Designing a nanobody against rat kininogen-1

The target is a cystatin kininogen-type domain of rat kininogen-1: CNDESLFQAVDTALKKYNAGLKSGNQFVLYQVTEGTKKDGSKTFYSFKYQIKEGNCSVQSGFAWQDCDFKDAEEAATGECTATLEKRRNNKFSIATQICNITPGK

The starting nanobody, numbered sequentially along its chain, is: EVQLVESGGGLVQAGGSLRLSCAASGFPFSYTRMGWYRQAPGKQRVVVASIRGSGKTEYPDSVKGRFTISRDNAKNTVYLQMNSLKPEDTAVYYCAKIPPSSYGELDHWGQGTQVTVSS

Folding the sequences together gives this model.
């Protein structure tokens, strides 16, 4: 992808989602399926992304990038939609985020 | 800081064997997919083995049955056992941590270890 800010926005969104989990394993980015940028007085990124349950506990403190996916049959999966505001220095604030999780077997 | 140090390369006759080692540090090794790549002169770096934290392995057909990747999580070390070596296996071999999806680049490589297979 040619837009590093989109990937930084996705990383921010997923890290926030994982930080909100109270137990279990963190989710790991599988795919970004849509992404748009809207410029105006503020800049917004809206995107859809797919996640799968990883092998690291949410209490581990590890970044999702350092973990692997859990085995496919056992891994929960998720479909997420998010809109983030780009702030200065490639920082983002989350305007909306919704993830729908399908449990693994 | 991620560090990956390969060793065990050398010159070997066709049909011979070598065992490569990679000492790793600076990341949660037991949770991370690891791999061995090779690069022949003028060619792209290509994967020859990968191993998940669970121990599951994958190989391309060109080395399947001849190469075996393994890991020792207590020592933070990954190995590549290469048997039945052919001249076309001649390359620099690199250890790498593999990101979980295509949205990560392979930014952390070792220095590489040369394997030369003579006929």

Every structure and binding outcome described here is a computed prediction, not a measurement.

1. The replacement T32H in CDR1 sharply reduces predicted binding. The binder's T32 hydrogen-bonds to the backbone of target D66, whereas the histidine variant cannot be placed reliably. The ring may be too large for this spot, and the starting design stays.

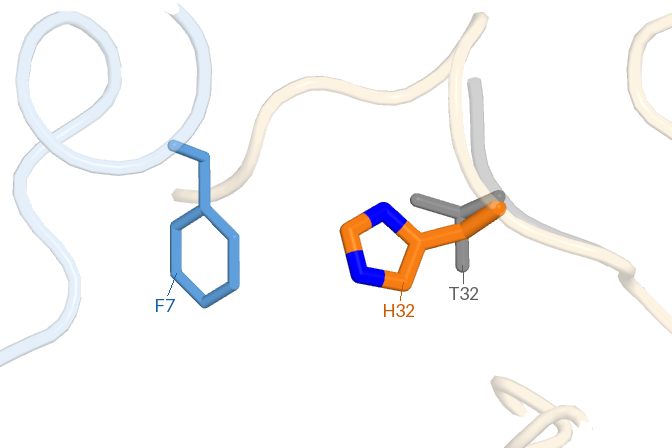
T32H near target F7, with the old binder laid onto the new pose, the old side chain gray, the new one orange and target residues blue. Only one of the repeated predictions is pictured each time, with dashes for its possible hydrogen bonds; some don't hold up in repeat predictions, and the text doesn't count them.

2. With Y31H and T32S in CDR1, the modelled interface improves slightly, giving a new best design so far. H31 keeps tyrosine's contacts with target N55, C56, F62 and D68 and adds a hydrogen bond to the N55 backbone, while S32 still bonds to target D66. The binder's G53 gains a backbone hydrogen bond to target D68, and its K56 loses a salt bridge to target D71. Neither replacement can be credited alone.

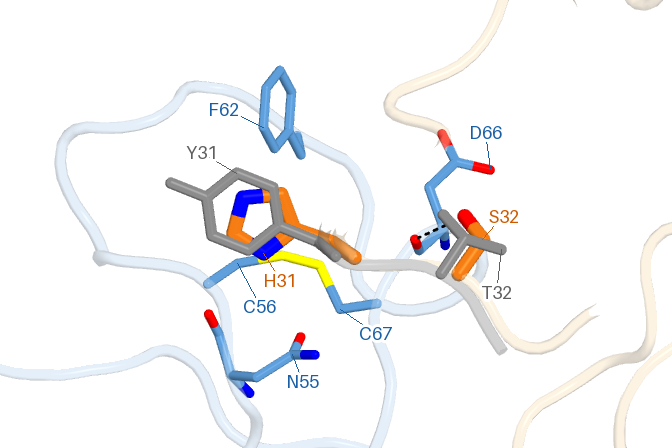
Y31H and T32S beside target N55, C56, F62, D66 and C67.

3. Reverting with S32T leaves predicted binding essentially unchanged, so serine stays. Both hydroxyls bond to the backbone of target D66, which suggests that either small residue serves and that the previous gain owes more to H31.

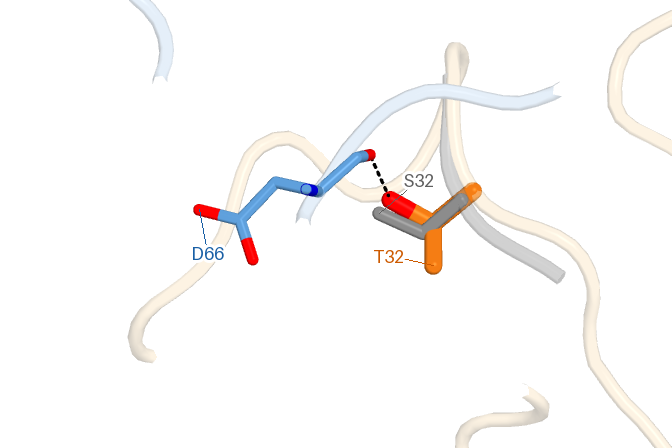
S32T beside target D66.

4. S101T and E105Y in CDR3 make little difference to predicted binding and are not kept. Y105 reaches target F7 and Q65, where glutamate had no lasting contact, but T101 loses serine's hydrogen bond to the backbone of target L29. Gain and loss may cancel.

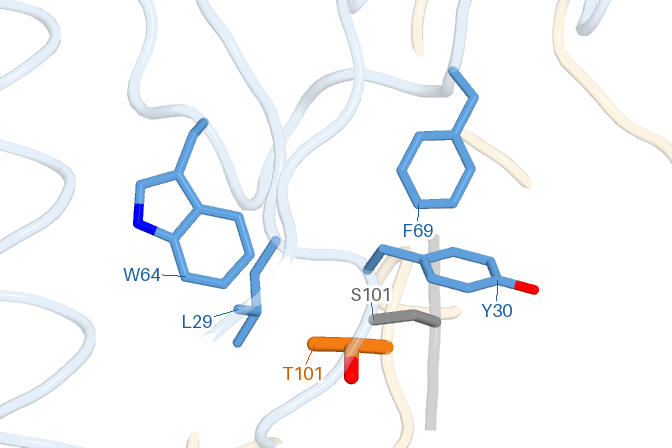
S101T among target L29, Y30, W64 and F69.

5. Combining G53K in CDR2 with P100W and Y103W in CDR3 is expected to give a much weaker binder, and all are dropped. The original residues touch target D68, V28 and F69, and the patch around F7. With these larger side chains no dependable pose emerges, perhaps through crowding.

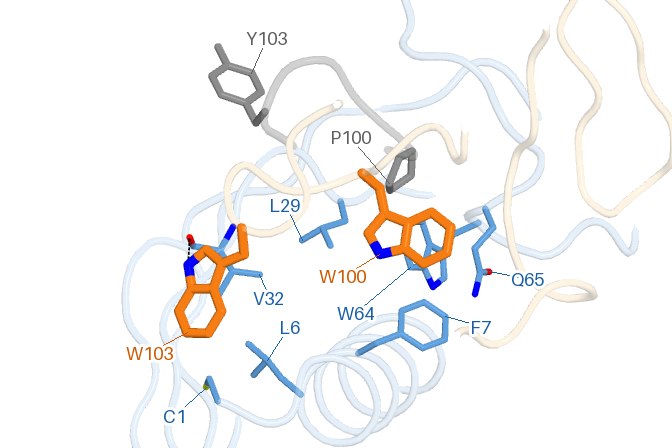
Y103W and P100W near target F7, L29, V32, W64 and Q65, with the old binder laid onto the new pose.

6. With only G53K and Y103W, the modelled interface again deteriorates severely, and the pair is discarded. The pose is uncertain even without P100W. Lysine may disturb glycine's backbone bond to target D68, or tryptophan may not fit tyrosine's place against target F7, L29, Q31 and V32.

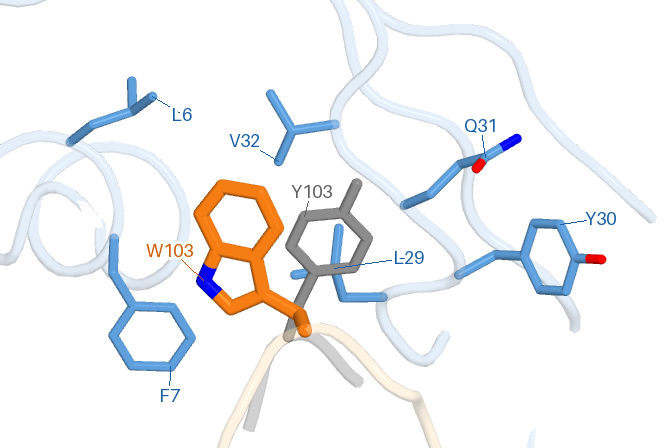
Y103W among target L6, F7, L29, Y30, Q31 and V32.

7. P100A in CDR3 improves predicted binding and is carried forward. Proline lies against target V28 and F69, while alanine sits against D68 and F69. A smaller side chain and a freer backbone may let the loop settle more comfortably.

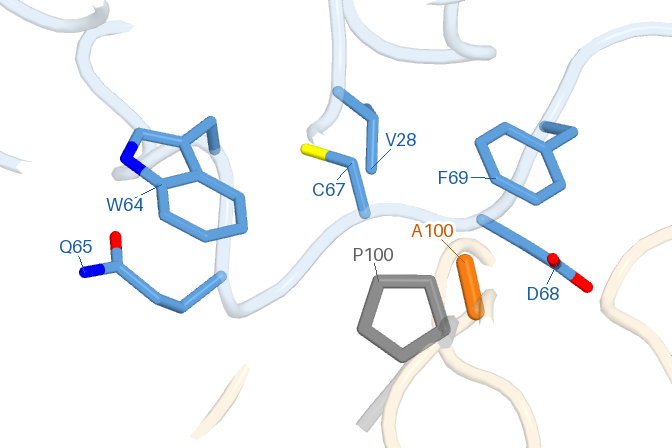
P100A among target V28, W64, Q65, C67, D68 and F69.

8. E105Y alone leaves predicted binding about the same and is not adopted. Glutamate makes no steady contact, and the tyrosine only grazes target E4 and F7, apparently too lightly to matter.

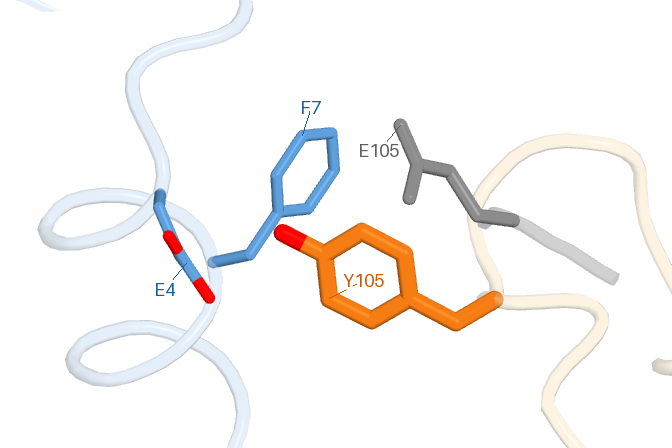
E105Y near target E4 and F7.

9. After H31T and R33H in CDR1 and K97L in CDR3, predicted binding falls steeply, so none is kept. Beforehand, H31 rests on target N55, C56 and F62, R33 brushes target D68, and K97 forms a salt bridge with target D66. The variant has no trustworthy pose. Removing positive charge beside these aspartates is a plausible cause, though not an isolated one.

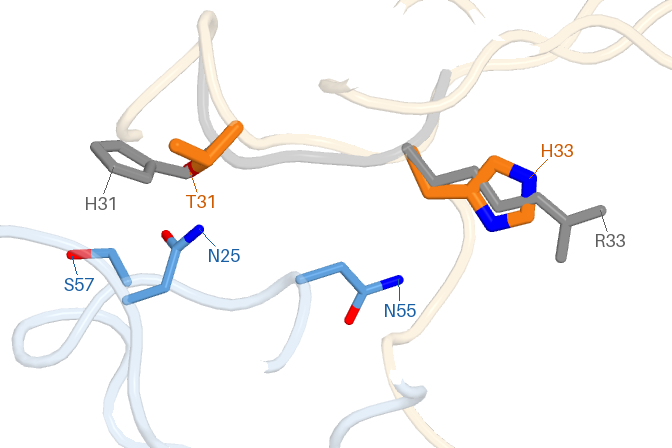
H31T and R33H near target N25, N55 and S57, with the old binder laid onto the new pose.

10. The A100H variant is expected to be a far weaker binder, and alanine stays. Histidine keeps the contacts with target D68 and F69, adding V28 and a hydrogen bond to the C67 backbone. However, the binder's G53 and S101 lose their bonds to target D68 and L29, respectively. Bulk here seems to gain local contacts at the expense of others.

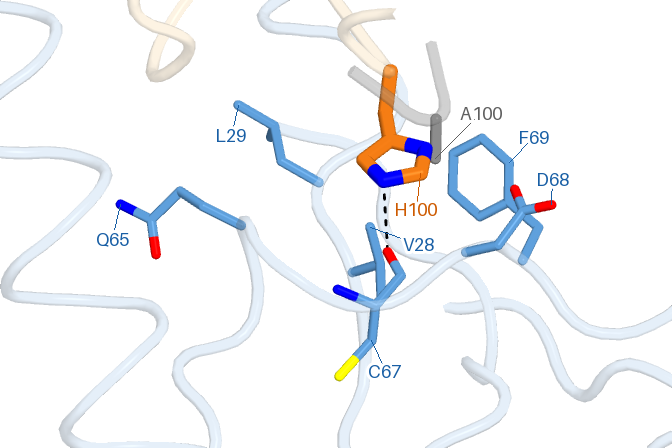
A100H among target V28, L29, Q65, C67, D68 and F69.

11. Together, S32T, E105Y and L106F improve the modelled interface slightly and become part of the best design so far. T32 adds packing to its hydrogen bond with target D66, and Y105 now lies against target W64 and Q65. Like the leucine before it, F106 has no stable contact. S32T and E105Y were each neutral alone, so the gain may come from F106 indirectly or from the combination.

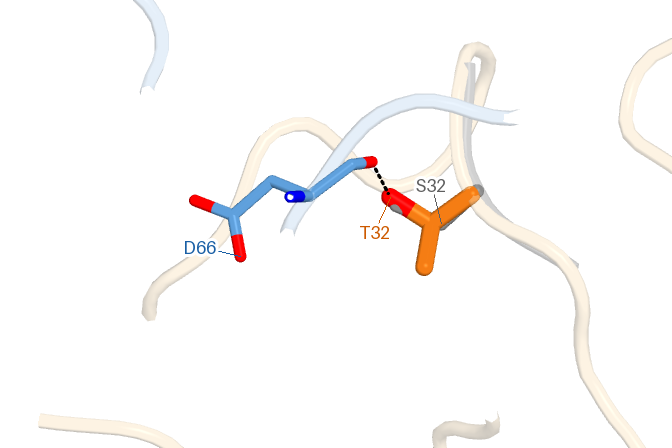
S32T next to target D66.

12. P28Y in CDR1, with S101V and Y103F, slightly reduces predicted binding and is set aside. Y28 adds target C56 to proline's contacts with F62 and D66, and F103 spreads toward target F7 and L29. V101 still touches target Y30 and F69 but lacks serine's hydroxyl for the L29 and Y30 backbone, a loss that may outweigh the added packing.

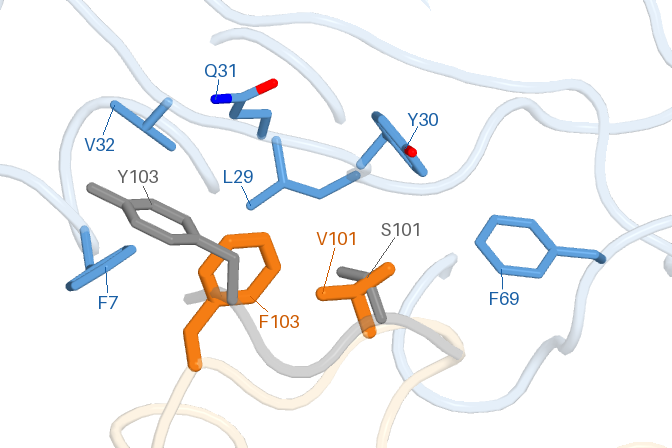
Y103F and S101V among target F7, L29, Y30, Q31, V32 and F69.

13. With A100P and Y103F, the modelled interface deteriorates, and neither is retained. The ring at 103 leaves target Q31 for L6, F7 and L29 while keeping V32. Proline loses alanine's contact with target D68, and the binder's G53 loses its bond there too. This fits the earlier preference for alanine, although Y103F may contribute.

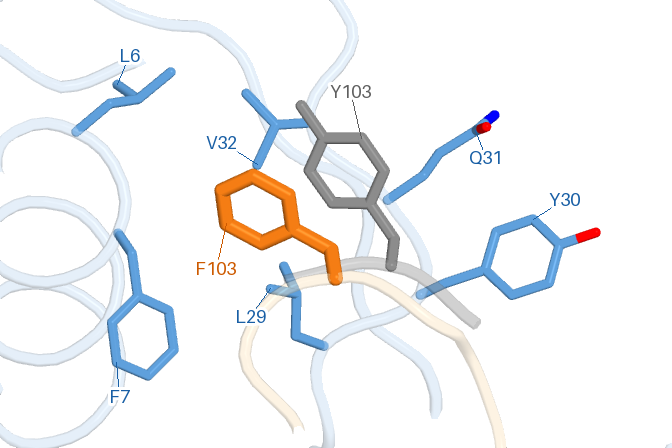
Y103F among target L6, F7, L29, Y30, Q31 and V32.

14. G104L and Y105A in CDR3 yield what is expected to be a weaker binder, so both are dropped. L104 reaches target W64, where glycine only skimmed F7 and L29, but A105 gives up tyrosine's packing against target W64 and Q65. The bond from binder G53 to target D68 also disappears. Leucine apparently cannot make up for the neighbouring ring, or itself disturbs the loop.

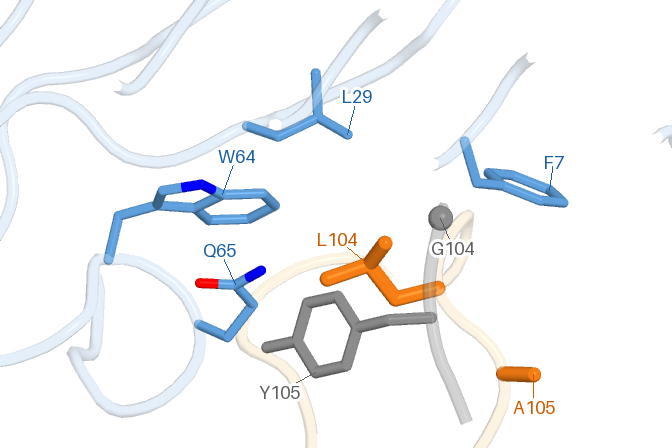
G104L and Y105A near target F7, L29, W64 and Q65.

15. S101T on its own reduces predicted binding, and serine remains. Threonine keeps the packing against target Y30 and F69 and the bond to the Y30 backbone, but loses the bond to L29. Its extra methyl may misalign the hydroxyl, a cost possibly masked in trial 4 by E105Y or the different surrounding sequence.

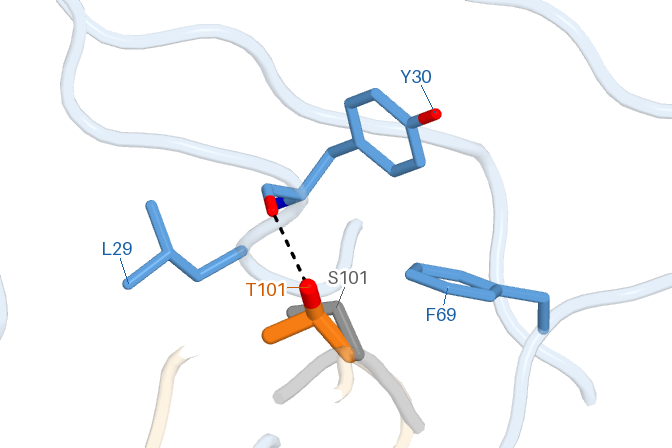
S101T beside target L29, Y30 and F69.

16. Pairing P28T with S101T greatly reduces predicted binding, and the pair is rejected. Proline had rested on target F62 and D66 and serine had bonded to target L29 and Y30, but now no reliable pose is found. The drop exceeds that of S101T alone, suggesting that proline's packing or rigidity matters.

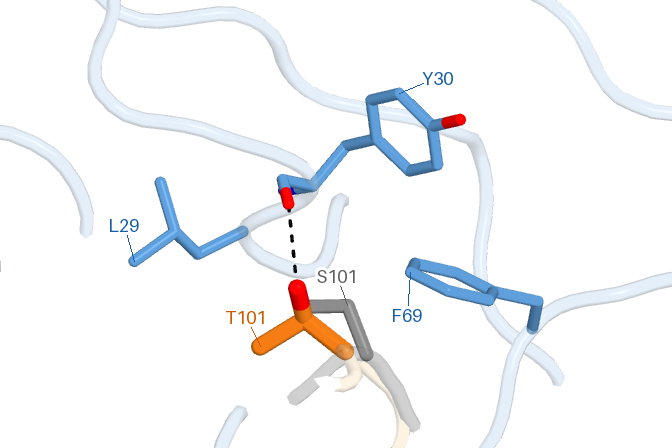
S101T with target L29, Y30 and F69.

17. Under T32S, A100P and Y105E, the modelled interface deteriorates markedly, leaving the best design so far in place. S32 keeps its bond to target D66 but loses the packing, and P100 trades target D68 for V28, W64 and Q65. E105 loses target W64 and brings negative charge near D66. Repulsion may compound the cost of proline, though the effects are not separated.

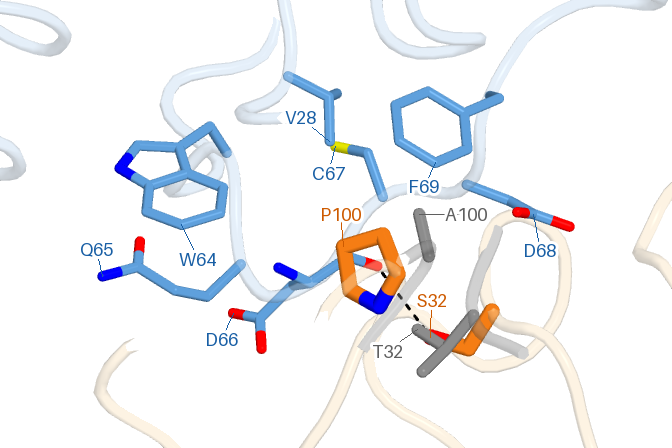
A100P and T32S among target V28, W64, Q65, D66, D68 and F69.

The best design overall comes from trial 11 and carries Y31H, P100A, E105Y and L106F. It is expected to be a much stronger binder than the starting nanobody, with moderate confidence in its modelled interface. Its sequence is: EVQLVESGGGLVQAGGSLRLSCAASGFPFSHTRMGWYRQAPGKQRVVVASIRGSGKTEYPDSVKGRFTISRDNAKNTVYLQMNSLKPEDTAVYYCAKIPASSYGYFDHWGQGTQVTVSS

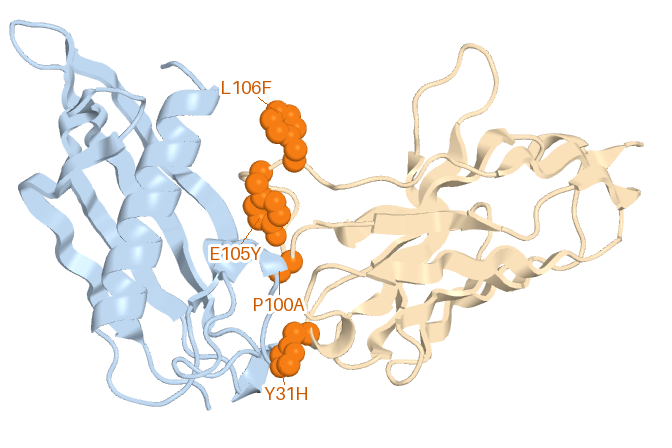
The final complex, with the target pale blue, the binder pale orange and the side chains that differ from the start as orange spheres.

Against this target, the predictions favor a binder that meets the acidic D66 and D68 with positive charge and hydrogen bonds. The binder's K97 and R52 supply the salt bridges, a small hydroxyl residue at 32 bonds to target D66, and G53 offers its backbone to target D68. Nearby, they favor proline at 28 against target F62 and histidine at 31 against target N55 and C56.

In CDR3, the clearest predicted preferences are alanine at 100, against target D68 and F69, and serine at 101, bonding to the backbone of target L29 and Y30. Tyrosine at 103 covers target Q31 and V32, and tyrosine at 105 covers target W64 and Q65, though neither shows a benefit in isolation. The predictions argue against histidine at 32 or 100, proline at 100 and threonine at 101. Combined replacements also suggest avoiding added bulk at 53 and 103 and the loss of positive charge near the aspartates. Extra contacts alone do not ensure better predicted binding, especially when existing hydrogen bonds are lost.